Biochemist: The target is a PilT domain-containing protein from Comamonadaceae: MRVLVDTNALIYLLDKRSPRNIQDRLKGLVEDIDKTRGQLIIPTLVVTEYLVGAGSAGKALLDALMSSRFVLVAPFDHVAAEECAAMQATANATGNKRHPLGRNTAWQKVKVDRQILAIAKVRNASVVADDEDVCKLAKDWGIPFATTSELPLPEWAKQLHLVGVPPPSINSPTTLRPIKV

The starting design is a 92-residue minibinder: GKEVVEDFFDFLLLFYESPAFPKKHKKIVKEYNLEKLKKEFEEGGDKKEIIKKLEDLRKRLEEEQKKSGHLAFADLFIQTVKVLIKEIEKEL

In silico complex, binder last:
Amino acid sequence: MRVLVDTNALIYLLDKRSPRNIQDRLKGLVEDIDKTRGQLIIPTLVVTEYLVGAGSAGKALLDALMSSRFVLVAPFDHVAAEECAAMQATANATGNKRHPLGRNTAWQKVKVDRQILAIAKVRNASVVADDEDVCKLAKDWGIPFATTSELPLPEWAKQLHLVGVPPPSINSPTTLRPIKV
Amino acid sequence: GKEVVEDFFDFLLLFYESPAFPKKHKKIVKEYNLEKLKKEFEEGGDKKEIIKKLEDLRKRLEEEQKKSGHLAFADLFIQTVKVLIKEIEKEL
């Protein structure tokens, strides 16, 4: 099982102030990766975005995570670049531009979102992301995806969270949440 | 800084108290009373003694990993303890 995370999902996993329901879902994801001897994939582009907003503790905790055996830090390399180009060329040829370029979305953000998903495609990974643009592009590219709130609760957490509770906006707002353009 | 060390203790507590944390490793961690170690650090306790206890914890957890395989949450916890030790050493 290979799962790529975006910056928002990474923050939820690492920030102690994250909603407990969401963090338990991400802990369940890590358990599933471990059971399948899989990998949590962190794109180098996501590392950059995380570090821009991270304090000293957040940076050091990311270093601990990246040193872990189950984590793969994946660059946007030559193979990912070719995949990104092929997927974009296919969308252009069919006239199927589902992700508008350059109108209401910053060009650099669109470029980063494509690069992240190209890494996922090359690595045969599913994607966990809370960014609507990333999810929409994953759907267009046929990459399996879920938001953090759509991840299953692990069995040990169902007794703690009274099954069926929506993603909490509980008393601890996520201060690292806004990762947009 | 002092706040960085306190945050790392909070991360360790968050991880080992989770039901996702491996049971054998959790029993080992409980012997060290991390909440008490955090409080001792906050109150200006003996940093060298705190480091010694954390190094002993790290060694015992690494020995358990050899027996249990490299379990993901235990590996993350061990890497976090290594960083915590380095941060406390900066305060010596």
């Amino acid at each position: 099982m290979r799962v790529l995370v975006d910056t928002n999902a990474l923050i939820y996993l690492l920030d102690k102030r994250s909603p407990r329901n969401i963090q338990d879902r991400l802990k369940g994801l890590v358990e599933d990766i471990d059971k399948t001897r899989g990998q949590l994939i962190i794109p180098t582009l996501v590392v950059t975005e995380y570090l821009v907003g991270a304090g000293s503790a957040g940076k050091a905790l990311l270093d601990a995570l990246m040193s872990s055996r189950f984590v793969l830090v994946a660059p946007f390399d030559h193979v990912a670049a070719e995949e990104c180009a092929a997927m974009q060329a296919t969308a252009n040829a069919t006239g199927n531009k589902r992700h508008p370029l350059g109108r209401n979305t910053a060009w650099q953000k669109v470029k980063v979102d494509r690069q992240i998903l190209a890494i996922a495609k090359v690595r045969n990974a599913s994607v966990v992301a809370d960014d609507e643009d990333v999810c929409k592009l994953a759907k267009d590219w046929g990459i399996p995806f879920a938001t953090t709130s759509e991840l299953p609760l692990p069995e040990w957490a169902k007794q703690l969270h009274l099954v069926g509770v929506p993603p909490p906006s509980i008393n601890s707002p996520t201060t690292l949440r806004p990762i947009k353009v | 800084g002092k706040e960085v060390v306190e945050d790392f203790f909070d991360f360790l507590l968050l991880f080992y108290e989770s039901p996702a944390f491996p049971k054998k490793h959790k029993k080992i961690v409980k012997e060290y009373n991390l909440e008490k170690l955090k409080k001792e650090f906050e109150e200006g306790g003996d940093k060298k003694e705190i480091i010694k206890k954390l190094e002993d914890l790290r060694k015992r957890l690494e020995e358990e990993q050899k027996k249990s395989g490299h379990l993901a949450f235990a590996d993350l916890f061990i890497q976090t303890v290594k960083v915590l030790i380095k941060e406390i050493e900066k305060e010596l």

Where do they meet?

Structural biologist: Binder helices 1 and 5 cover a hydrophobic patch around target L61, A64 and L65, bordered by charged K16, K27, D34 and R69. A binder loop reaches target W156. All structures and binding outcomes here are computed, not measured.

Biochemist: The first trial pairs S18R with L71I. Both are binder loop residues: S18 rests against target K27, and L71 grazes target D34. Is that an upgrade?

Structural biologist: No, a large predicted downgrade. No reliable pose emerges, and neither mutation can be blamed alone.

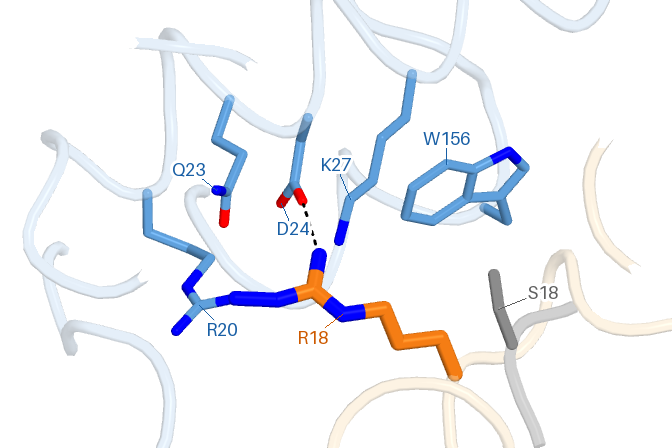
S18R near target K27 and W156, with the old side chain gray, the new one orange and target residues blue. These views use one predicted model apiece and draw its polar contacts as dashes; the description keeps to bonds found in a majority of the models.

Biochemist: What do L71K and L76F do together? L71 skims target D34, while L76, on helix 5, touches target A64 and L65.

Structural biologist: They greatly enhance predicted binding and become the baseline. F76 adds target L14 and L61, plausibly filling the patch better, while K71 still only grazes D34. Binder V83 gains target A64, and binder H70 loses its hydrogen bond to target R69. This trial cannot divide the credit.

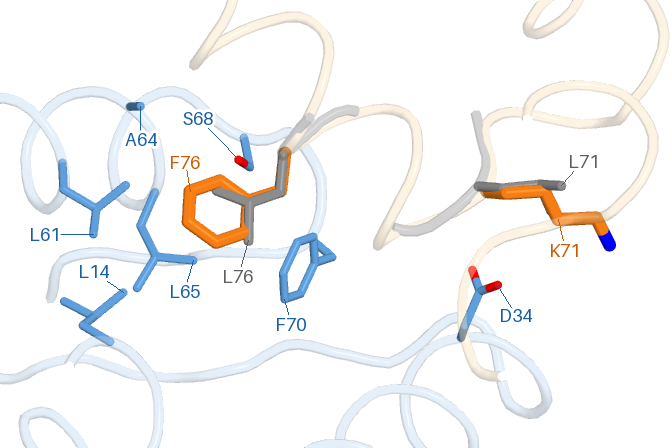
L76F and L71K with target L14, D34, L61 and L65.

Biochemist: Is the K71E version, changing that lysine near target D34, a better binder?

Structural biologist: No, it is predicted to be far poorer. E71 also hardly meets D34; binder H70 regains its hydrogen bond, and binder F8 loses target A57. Repulsion between E71 and D34 is a likely cause.

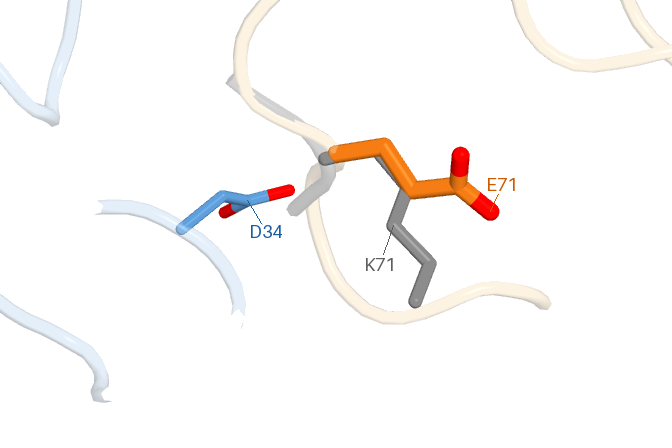
K71E beside target D34.

Biochemist: Q79, on helix 5, lies against target A64 and S67. What would you anticipate from Q79K?

Structural biologist: A predicted decline. Lysine keeps both contacts, and binder H70's hydrogen bond returns, so the contacts don't explain it.

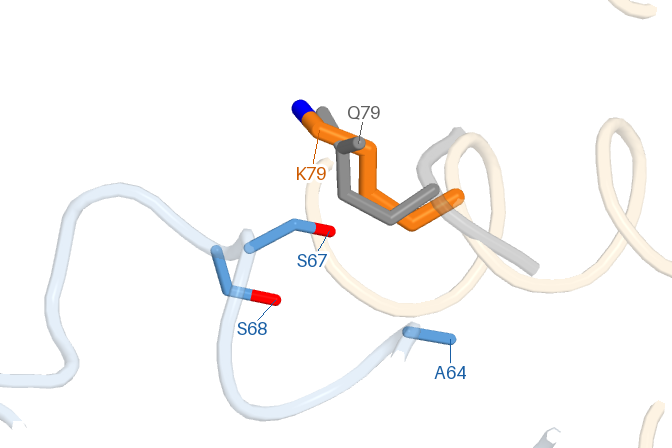
Q79K beside target A64 and S67.

Biochemist: F76 touches target L14, L61, A64 and L65. Is F76V an upgrade?

Structural biologist: No, a steep computed downgrade. Valine trades those partners for target F70, and binder D75 loses packing against target R69. Valine is probably too short to fill the patch.

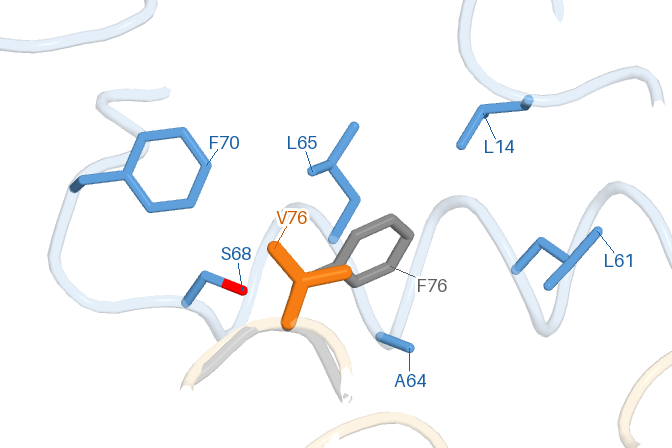
F76V among target L14, L61, L65 and F70.

Biochemist: What about K71T with F76Y, replacing the lysine near target D34 and the ring on that same patch?

Structural biologist: They severely impair modelled binding. T71 brushes D34, Y76 keeps only target A64 and L65, and binder F8 loses target A57. Burying a hydroxyl may be costly, but so may removing the charge.

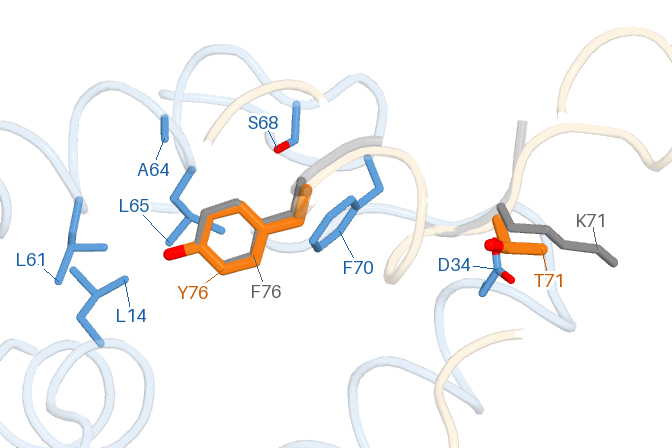
F76Y and K71T with target D34, A64 and L65.

Biochemist: D75, on helix 5, contacts target S68 and R69 and hydrogen-bonds to R69's backbone. Does D75L make a better binder?

Structural biologist: No, a much poorer one in the prediction, without a dependable pose. Leucine's side chain cannot form that hydrogen bond, which may anchor the helix.

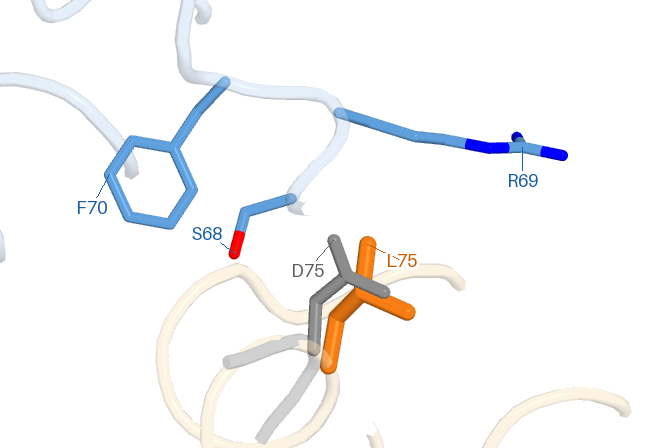
D75L beside target S68, R69 and F70.

Biochemist: A72, also on helix 5, touches target D34 and F70, its backbone hydrogen-bonding to D34. What do you expect from A72N?

Structural biologist: A computed decline. The same contacts persist, leaving the cause unclear; perhaps asparagine crowds the spot.

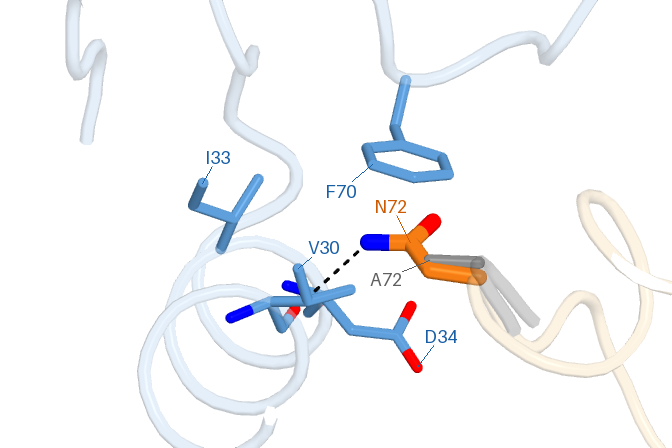
A72N beside target D34 and F70.

Biochemist: Is D7N with D75N an upgrade? D7, on helix 1, meets target A57, and D75 holds target S68 and R69.

Structural biologist: No, a major predicted downgrade, with no trustworthy pose. That fits a need for aspartate at 75, although D7N could contribute.

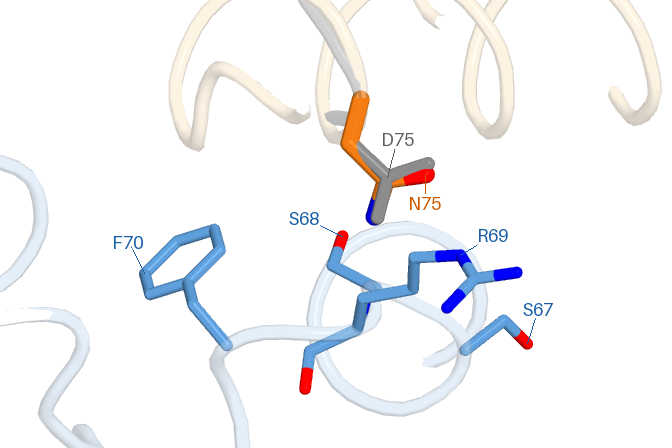
D75N, laid onto the earlier design's pose, near target S68 and R69.

Biochemist: The binder's own L14, on helix 1, leans on target K16. What does L14D do?

Structural biologist: It enhances predicted binding and joins the baseline. D14 makes no stable target contact, so the reason is uncertain, but a negative charge may suit this basic edge of the site.

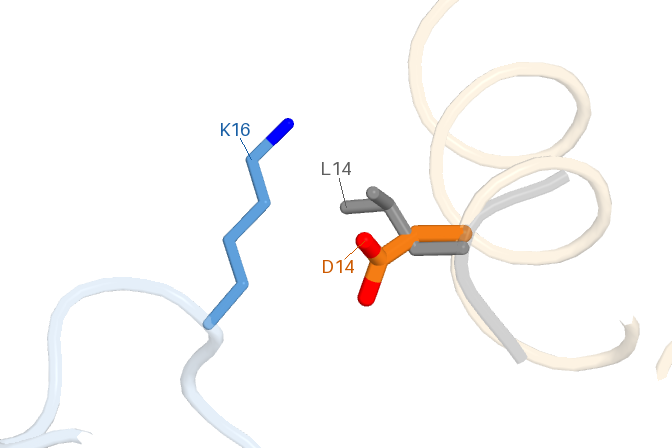
Binder L14D beside target K16.

Biochemist: Does A72P with Q79K beat that baseline? A72 meets target D34 and F70; Q79 meets target A64 and S67.

Structural biologist: No, it is modelled as far poorer, and its placement is uncertain. Proline lacks the backbone hydrogen for bonding to D34, which may compound the penalty Q79K carries alone.

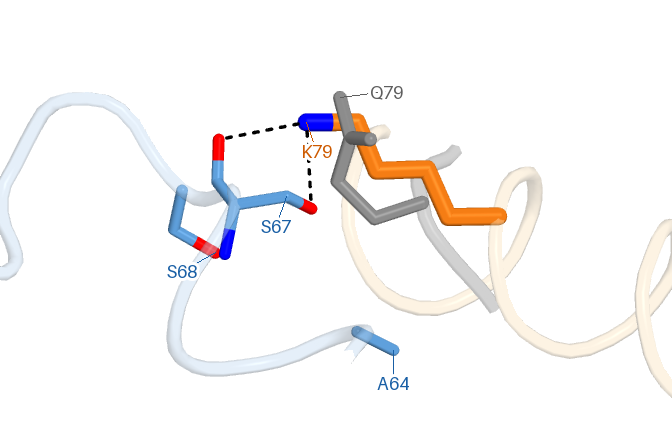
Q79K with target A64, S67 and S68.

Biochemist: P19, in a binder loop, rests on target W156. What would P19M bring?

Structural biologist: A predicted decline. Methionine still reaches W156, so proline's advantage may lie in stiffening the loop.

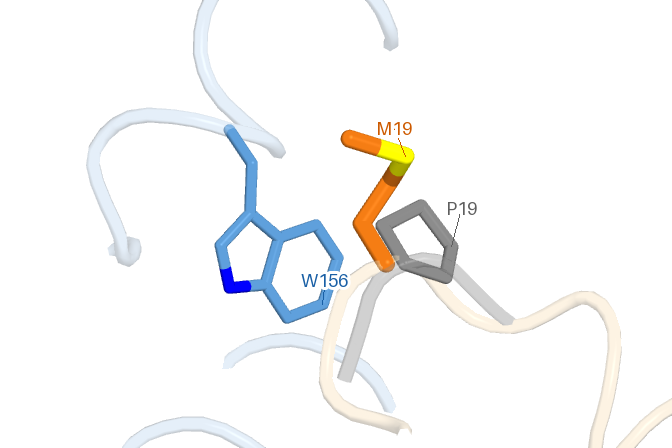
P19M beside target W156.

Biochemist: Is K71T with D75R an upgrade? K71 sits near target D34, and D75 bonds to target R69.

Structural biologist: No, a large computed downgrade, lacking a credible pose. Arginine might repel R69, but the mutations' effects cannot be separated.

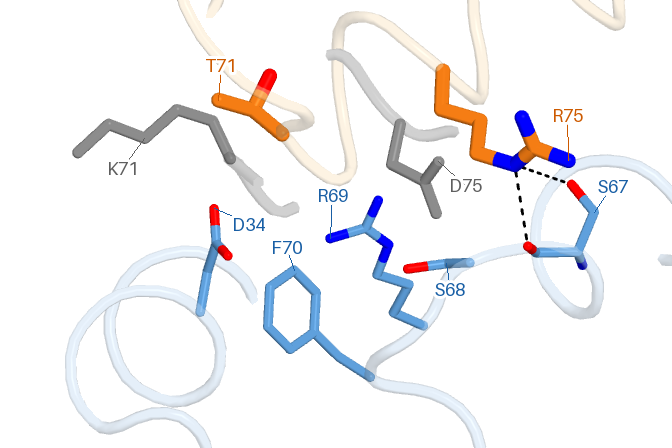
D75R and K71T with target D34, S68 and R69.

Biochemist: Loop residue A20 nestles against target K27, E31 and W156. What does A20H do?

Structural biologist: It sharply impairs predicted binding. Histidine keeps the same partners, so contacts give no explanation, though its bulk may fit poorly.

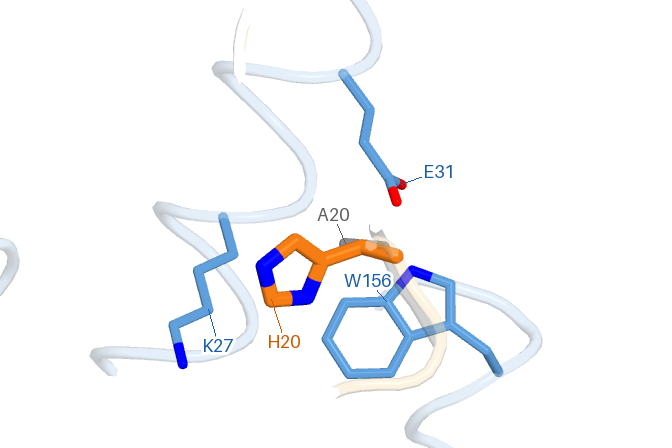
A20H among target K27, E31 and W156.

Biochemist: Does K71Q, at the lysine grazing target D34, give a better binder?

Structural biologist: No, a poorer one by prediction. Glutamine grazes D34 too. With neutral glutamine worse and acidic glutamate far worse, a positive charge probably helps at a distance.

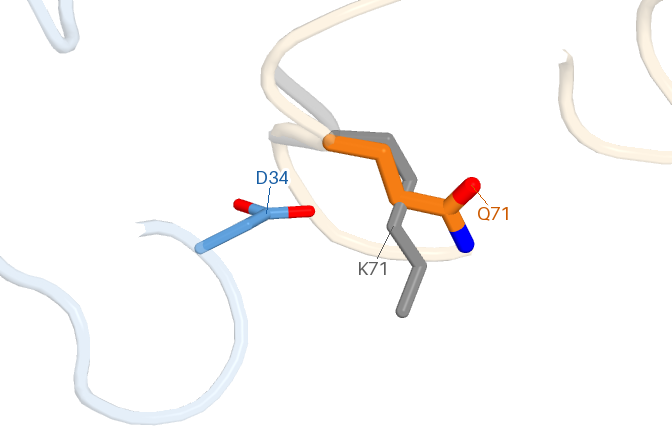
K71Q beside target D34.

Biochemist: F15, on helix 1, has no consistent target contact in the baseline. What would you anticipate from F15W?

Structural biologist: A predicted improvement, which is carried forward. W15 reaches target L13 and K27, and binder D14 gains a salt bridge to K27. The larger ring seems to span a gap.

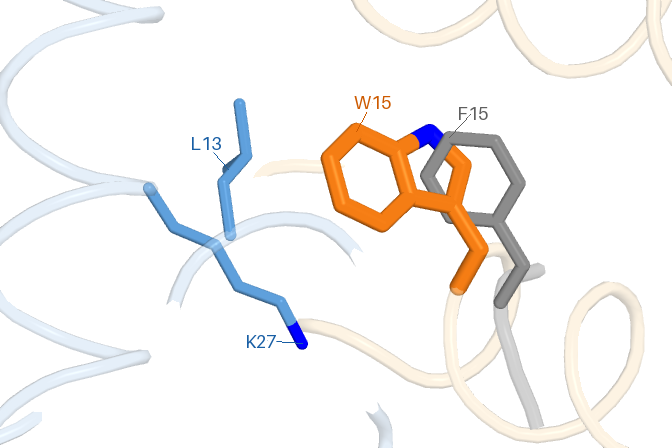
F15W beside target L13 and K27.

Biochemist: F8, on the same helix, contacts target A60 and L61. Is F8I an upgrade?

Structural biologist: Yes, a computed upgrade, and it is kept. I8 only brushes A60, but binder V4 and D7 gain target S56 and A57 respectively, while binder F76 loses L61. A smaller side chain may let helix 1 settle closer.

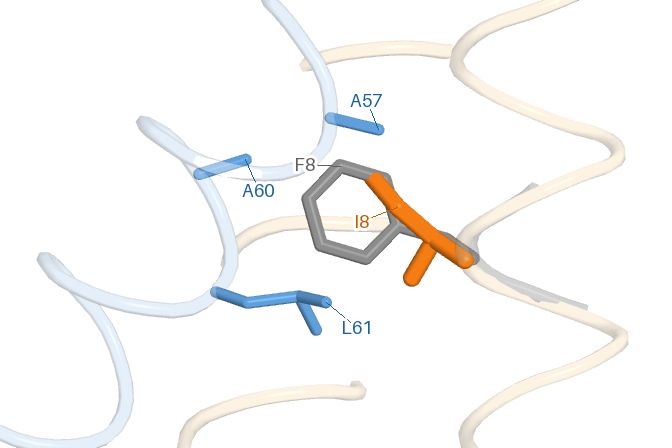
F8I near target A57, A60 and L61.

Biochemist: Which design ranks best overall?

Structural biologist: The one carrying F8I, L14D, F15W, L71K and L76F, predicted to bind far better than the start, with a confidently modelled interface: GKEVVEDIFDFLLDWYESPAFPKKHKKIVKEYNLEKLKKEFEEGGDKKEIIKKLEDLRKRLEEEQKKSGHKAFADFFIQTVKVLIKEIEKEL

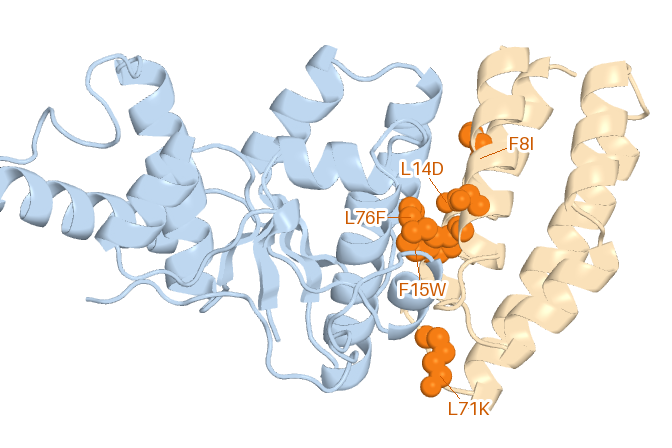
The final complex, with the target pale blue, the binder pale orange and side chains that differ from the start as orange spheres.

Biochemist: So what does this target want from a binder?

Structural biologist: The predictions favor an aromatic core: binder F76 on target L14, A64 and L65, and binder W15 on target L13 and K27. Binder F11 and F73 also pack at the interface, though neither is varied.

Around that core, they favor complementary polar groups. In the best design, binder D10 pairs with target K16, and binder D14 with target R20 and K27. Binder D75 bonds to target R69's backbone, and binder K71 supplies positive charge near target D34. Elsewhere on the binder, they prefer alanine at 20 and 72, proline at 19, glutamine at 79 and isoleucine over phenylalanine at 8.

They disfavor shrinking F76 to valine, replacing D75, enlarging either alanine, and removing or, above all, reversing the charge at 71.